Mutations at the interface of a nanobody designed against ribosomal protein eL18

The starting design was a 117-residue nanobody (VHH), modelled with its CDR loops and part of its framework against helices and neighbouring loops of the large ribosomal subunit protein eL18. All structures and changes in binding described here were predicted, not measured.

Target sequence: MAKKIRKTNPVLVQLVRYLKIKSHENNAPIWKDIAERLERPLKNWANVNISRIERYANENEVVIVPGKVLSCGDLSKKITIAAWSFSKKAREKIEKAGGRCISIEQLVEENPEGKNVRIIG

Starting nanobody: QWQLVESGGGLVQAGGSLRLSCTASGFTLSSTPTGWYRQTAGNEREWVAFINLVGITSYADSVKGRFTISRDNAKNTVYLQMNSLKPEDTAVYYCAAFRYDADSFSWGQGTPVTVSS

Residues are numbered sequentially along each chain, not by an antibody scheme. Binder residues P33, Y37, W47, F50, F98 and F105 gathered around target P10 and V11. In CDR2, S58, I56 and V54 rested on target Q14, Y18 and Q106 respectively, while F98 and Y100 of CDR3 met target W84. Each trial mutated the best design so far, called the parent.

Trial 1 combined F50L, N52R, I56S and F98L. F50 had covered target P10 and V11, N52 had grazed E105, I56 had met Y18, and F98 had touched N9, V11 and W84. With these mutations in place, predicted engagement was far worse than the parent's. The pose shifted, and although R52 hydrogen-bonded to the backbone of target Q14, S56 had no lasting contact. Shrinking three hydrophobic side chains together probably cost too much packing.

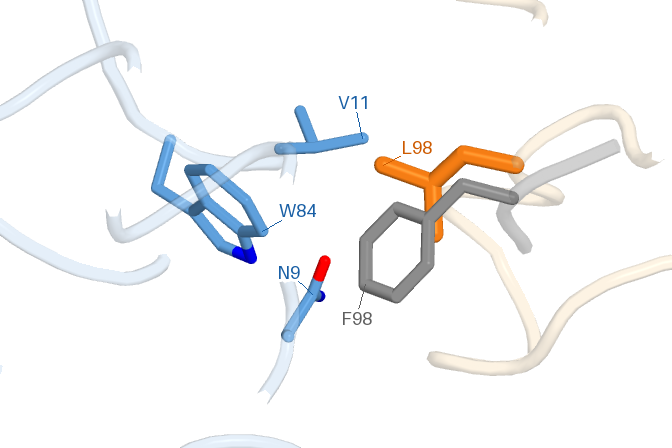
F98L beside target N9, V11 and W84, with the old side chain gray, the new one orange and target residues blue. Here and below, any dashes link polar atoms that lie close in one sampled model; some don't hold up in repeat predictions, and the text doesn't count them.

Trial 2 made P33L, L53V, V54Q and Y100F. P33 had rested on target V11, L53 marginally on S103, V54 on Q106, and Y100 on W84 and S85. In this variant, computed recognition was far poorer than in the parent. No reliable pose emerged, so contacts could not explain the loss.

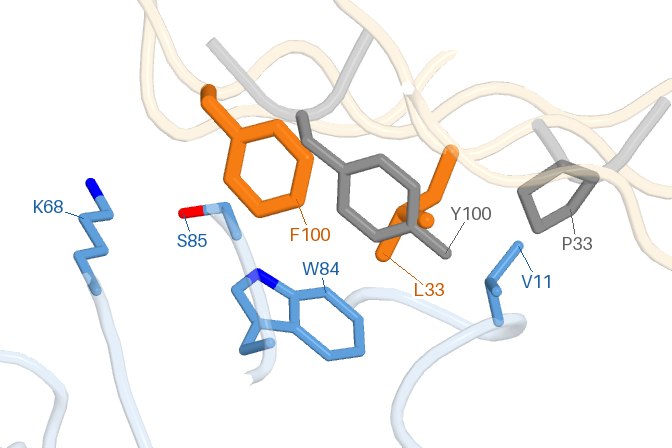
Y100F and P33L with target V11, K68, W84 and S85.

Trial 3 introduced I56L, Y100A, D103S and F105L. I56 had touched target Y18, Y100 had met W84 and S85, D103 had skimmed N9 and L42, and F105 had covered P10 and V11. Given these mutations, the nanobody was expected to bind far worse. In a shifted pose, L56 retained target Y18, but A100 hardly reached the target and L105 lost steady contact. Removing two aromatic rings from CDR3 was a plausible cause.

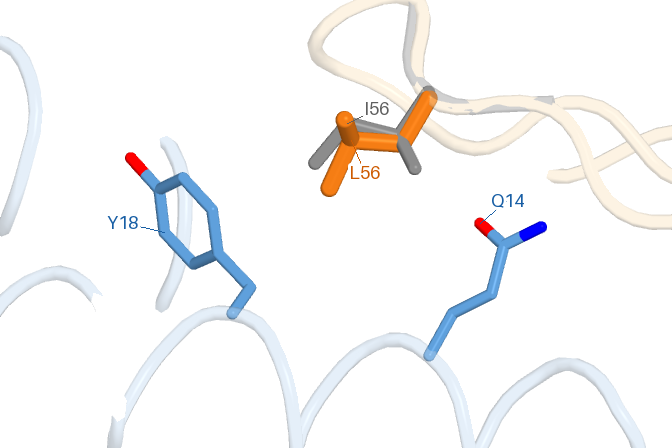
I56L with target Q14 and Y18, the old binder superimposed on the new pose.

Trial 4 made I56F alone, replacing the isoleucine that lay against target Y18. With F56 in place, the target was predicted to be engaged better, and this design became the parent. The ring spanned target Q14, Y18 and I21, and the backbones of binder F50 and F56 both hydrogen-bonded to target Q14. A broad, flat side chain probably covered this helix face more fully than a branched one.

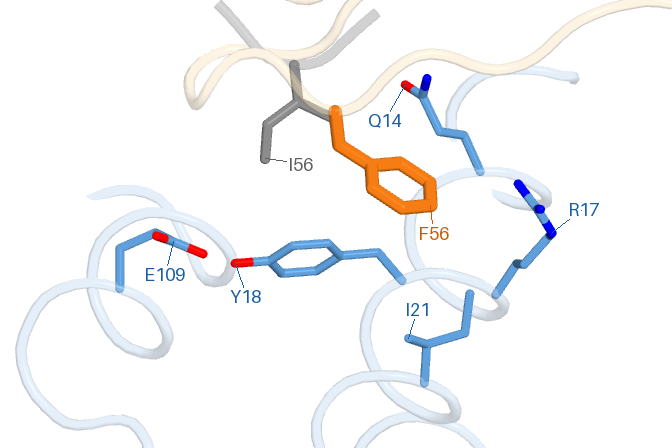
I56F with target Q14, R17, Y18, I21 and E109.

Trial 5 altered CDR3 through F98Y, Y100K, A102D and F105Y. F98 had touched target V11 and W84, Y100 had met W84, and F105 had covered P10 and V11, while A102 had no regular partner. Modelled recognition was about equal to that of the parent, which was kept. Y98 hydrogen-bonded to target N9, and K100 and binder D101 formed salt bridges with target E105 and R91 respectively. Y105 made only glancing contact, which may have offset those gains.

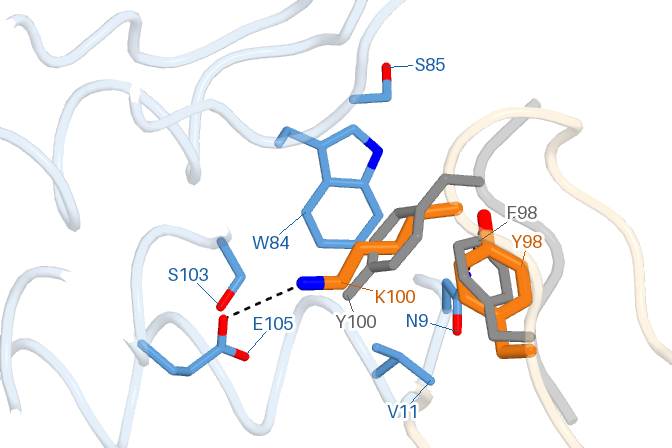
Y100K and F98Y with target N9, V11, W84, S85, S103 and E105.

Trial 6 tested S58Y, where the serine had touched and hydrogen-bonded to target Q14. Given this tyrosine, the nanobody was expected to bind worse. Y58 reached target Q14 and Y18 and bonded to E105, but both binder backbone bonds to target Q14 disappeared. The new contacts apparently did not repay the loss of that network.

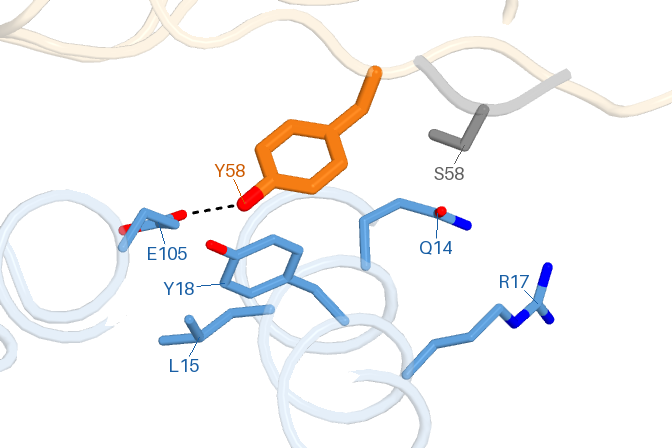
S58Y with target Q14, L15, R17, Y18 and E105.

Trial 7 combined P33L, F50Y, I51V and F56Y. P33 and F50 had rested on target V11, I51 had brushed Q14, and F56 had spanned Q14, Y18 and I21. With these in place, computed engagement was far worse. Y56 held only target Y18, Y50 moved from V11 to P10 and Q14, and neither kept its backbone bond. The added hydroxyls may have suited these surfaces poorly, though no mutation was isolated.

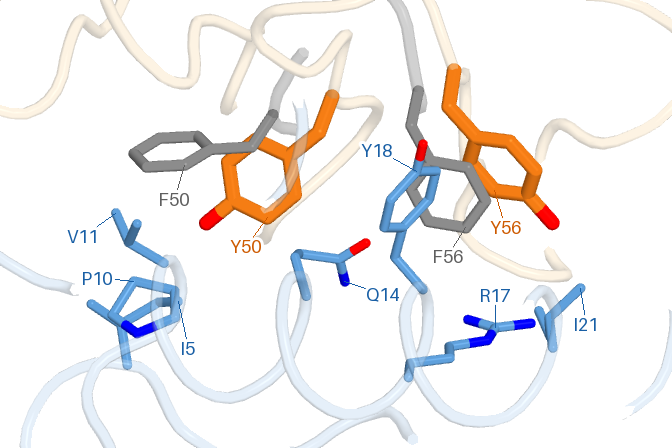
F56Y and F50Y with target I5, P10, V11, Q14, R17, Y18 and I21.

Trial 8 made L29V, F98Y, R99D and Y100R. L29 and R99 had lacked steady contacts, F98 had touched target V11 and W84, and Y100 had met W84. Predicted recognition improved over the parent, and all four mutations were carried forward. Y98 kept the ring's packing and added a hydrogen bond to target N9. R100 lay on target W84 and formed a salt bridge with E105, a double role suited to its long chain and flat, charged tip. Binder D101 bonded to the backbone of target F86 and paired with R91. Similar contacts had brought no gain in trial 5, so the difference could have come from arginine, from retaining F105, or from the differing residues without direct contacts.

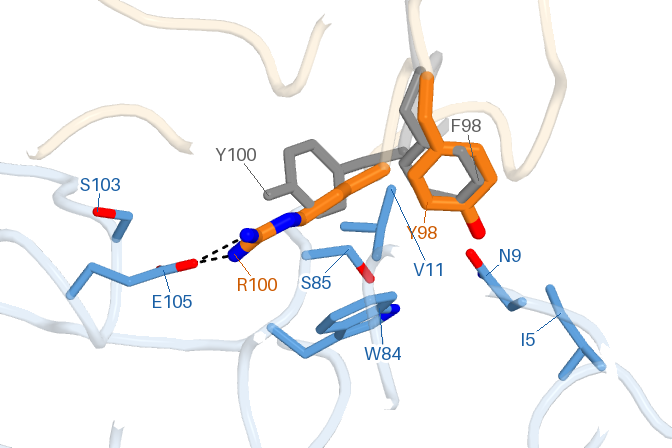
Y100R and F98Y with target I5, N9, V11, W84, S85, S103 and E105.

Trial 9 introduced P33Y, T57Y, S58Q and Y98Q. P33 had touched target V11, T57 had grazed Q14, S58 had bonded to Q14, and Y98 had engaged N9, V11 and W84. So mutated, the nanobody was expected to bind far worse. Y33 and Q58 found hydrogen bonds to target E105 and R17 respectively, but Q98 retained only V11. Losing the ring against target W84 and the bond to N9 may have outweighed the additions.

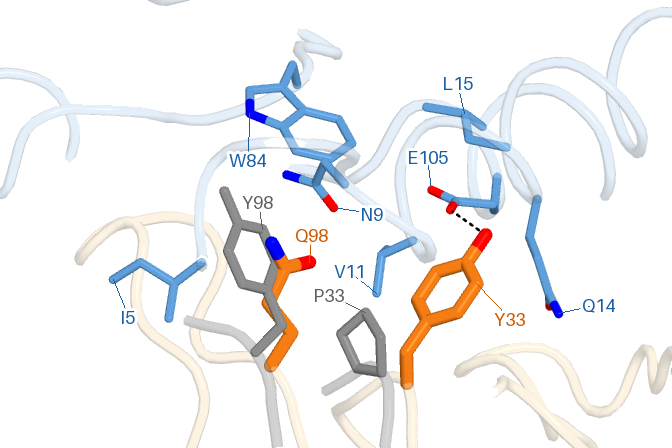
Y98Q and P33Y with target I5, N9, V11, Q14, L15, W84 and E105.

Trial 10 made P33W, L53W, S58I and D101E. P33 had met target V11, L53 had met E105, S58 had bonded to Q14, and D101 had held F86 and R91. With these in place, modelled engagement was far worse. The nanobody shifted, and E101 merely skimmed target S87 and K88. Glutamate preserved the charge but perhaps not the geometry, and two bulky tryptophans could also have displaced the binder.

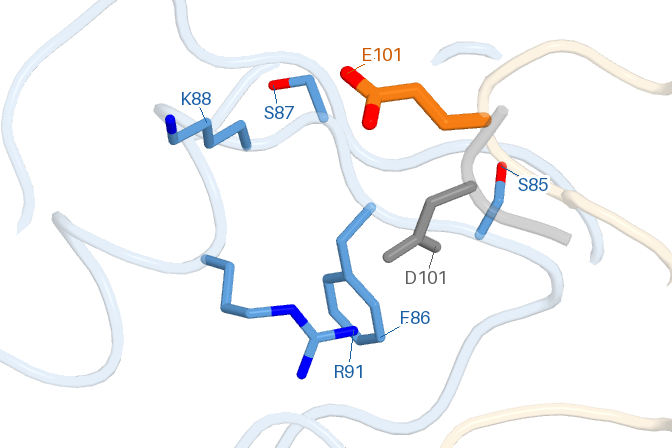
D101E with target S85, F86, S87, K88 and R91.

Trial 11 applied S58Y to the current parent, whose serine still bonded to target Q14. In this variant, predicted recognition was poorer. Y58 packed against target Q14 without a hydrogen bond, and the two binder backbone bonds to that glutamine vanished. As in trial 6, leaving it without these polar partners seemed costly.

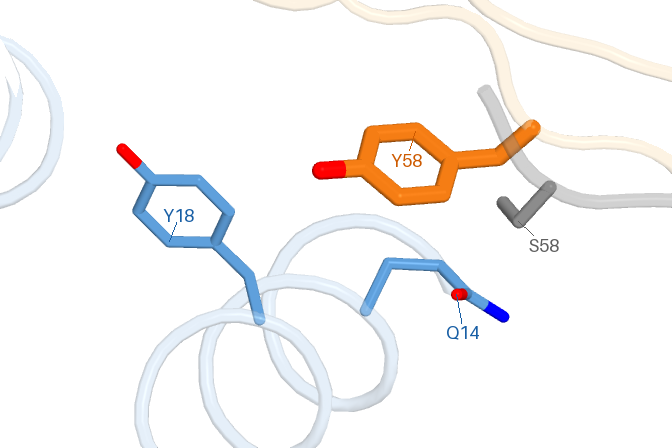
S58Y with target Q14 and Y18.

Trial 12 combined I51L, L53V, Y98N and R100K. I51 had brushed target Q14, L53 had touched E105, Y98 had engaged N9, V11 and W84, and R100 had linked W84 and E105. Given these mutations, the nanobody was expected to bind worse. N98 kept only target V11, K100 formed no salt bridge, and the backbone bonds to target Q14 were lost. Lysine had reached target E105 in trial 5, so its failure here probably depended on its neighbours.

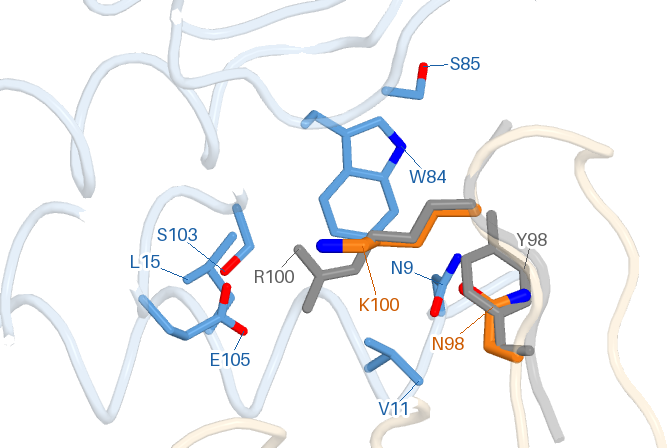
R100K and Y98N with target N9, V11, L15, W84, S85, S103 and E105.

Trial 13 tested N52W, where the asparagine had rested on target Q14. With W52 in place, computed engagement was worse than the parent's. The indole touched target V11, Q14, L15 and E105, but both backbone bonds to Q14 broke and binder F56 left target I21. Wider packing apparently did not compensate for disturbing the rest of CDR2.

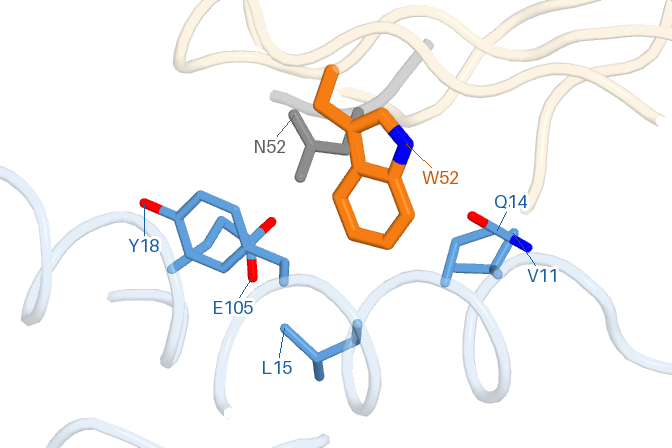
N52W with target V11, Q14, L15, Y18 and E105.

Trial 14 made F56S. In this parent the ring had covered target Q14, R17, Y18 and I21. In the serine variant, predicted recognition was poorer. S56 retained the backbone bond to target Q14 but none of the packing, and binder F50 lost its own bond. This suggested that the ring itself contributed to the benefit of F56.

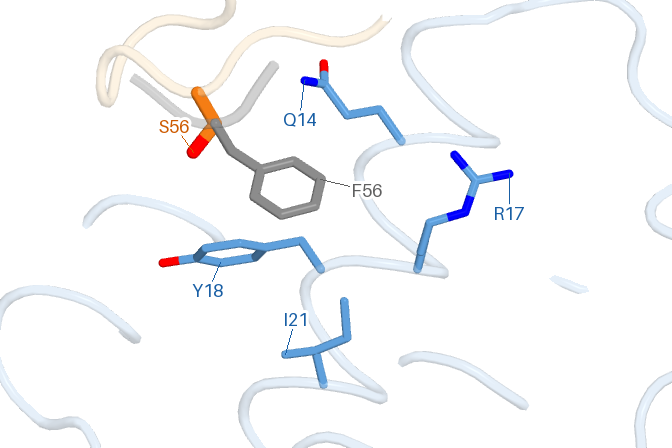
F56S with target Q14, R17, Y18 and I21.

Trial 15 combined T32V, N52W, L53P and S58Y. T32 had lacked a steady partner, N52 and S58 had contacted target Q14, and L53 had touched E105. Given these four, the nanobody was expected to bind better, and it became the parent. W52 packed as in trial 13 but also hydrogen-bonded to target Q14, while Y58 lay on target Q14 and R17 and bonded to the backbone of Y18. These bonds may have replaced the two binder backbone bonds, which were again lost. N52W and S58Y had each been unfavorable alone, so the gain depended on context. P53, now scarcely touching the target, may have reshaped the loop, but its effect was not separated from that of V32 or of pairing the two rings.

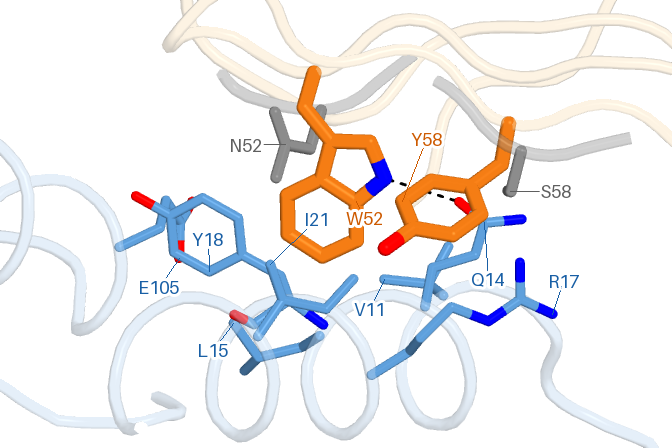
N52W and S58Y with target V11, Q14, L15, R17, Y18, I21 and E105.

Trial 16 made R100Y, where the arginine had lain on target W84 and paired with E105. With tyrosine restored, predicted engagement was far worse. Y100 touched target V11 and W84 but offered E105 only a neutral hydrogen bond, and binder W52 and Y58 lost their bonds to target Q14 and Y18. The salt bridge probably mattered both directly and by steadying the pose.

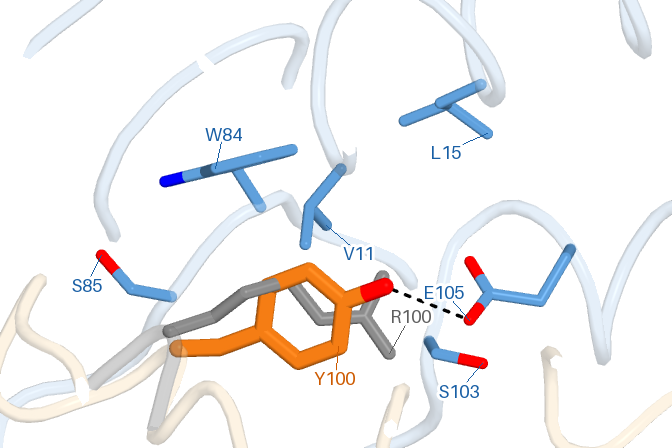
R100Y with target V11, L15, W84, S85, S103 and E105.

The best design overall came from trial 15 and was predicted to bind far better than the start, with a confidently modelled interface. It carried L29V, T32V, N52W, L53P, I56F, S58Y, F98Y, R99D and Y100R.

Final nanobody: QWQLVESGGGLVQAGGSLRLSCTASGFTVSSVPTGWYRQTAGNEREWVAFIWPVGFTYYADSVKGRFTISRDNAKNTVYLQMNSLKPEDTAVYYCAAYDRDADSFSWGQGTPVTVSS

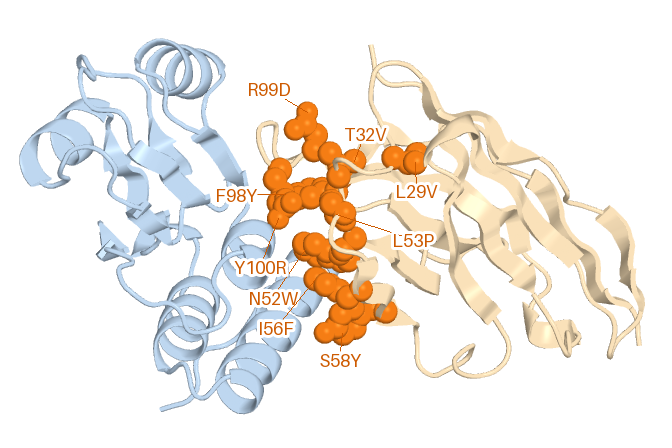
The final complex, with the target pale blue, the binder pale orange and side chains that differ from the start as orange spheres.

The predictions favored a binder that enclosed target P10 and V11 with P33 and the aromatic Y37, W47, F50 and F105, and laid a phenylalanine at position 56 against target Y18. They also favored hydrogen bonds to target Q14, supplied either by S58 and the CDR2 backbone or by W52 in the company of V32, P53 and Y58. In CDR3 they preferred tyrosine at 98 for target N9, V11 and W84, arginine at 100 for target W84 and E105, and aspartate at 101 for target F86 and R91.

They disfavored serine at binder position 56, tyrosine in place of R100, and either N52W or S58Y alone. Larger residues at 33 and non-aromatic ones at 98 appeared only in poorer designs, though always alongside other mutations. Added bulk tended to help when the hydrogen bonds around it were kept or replaced.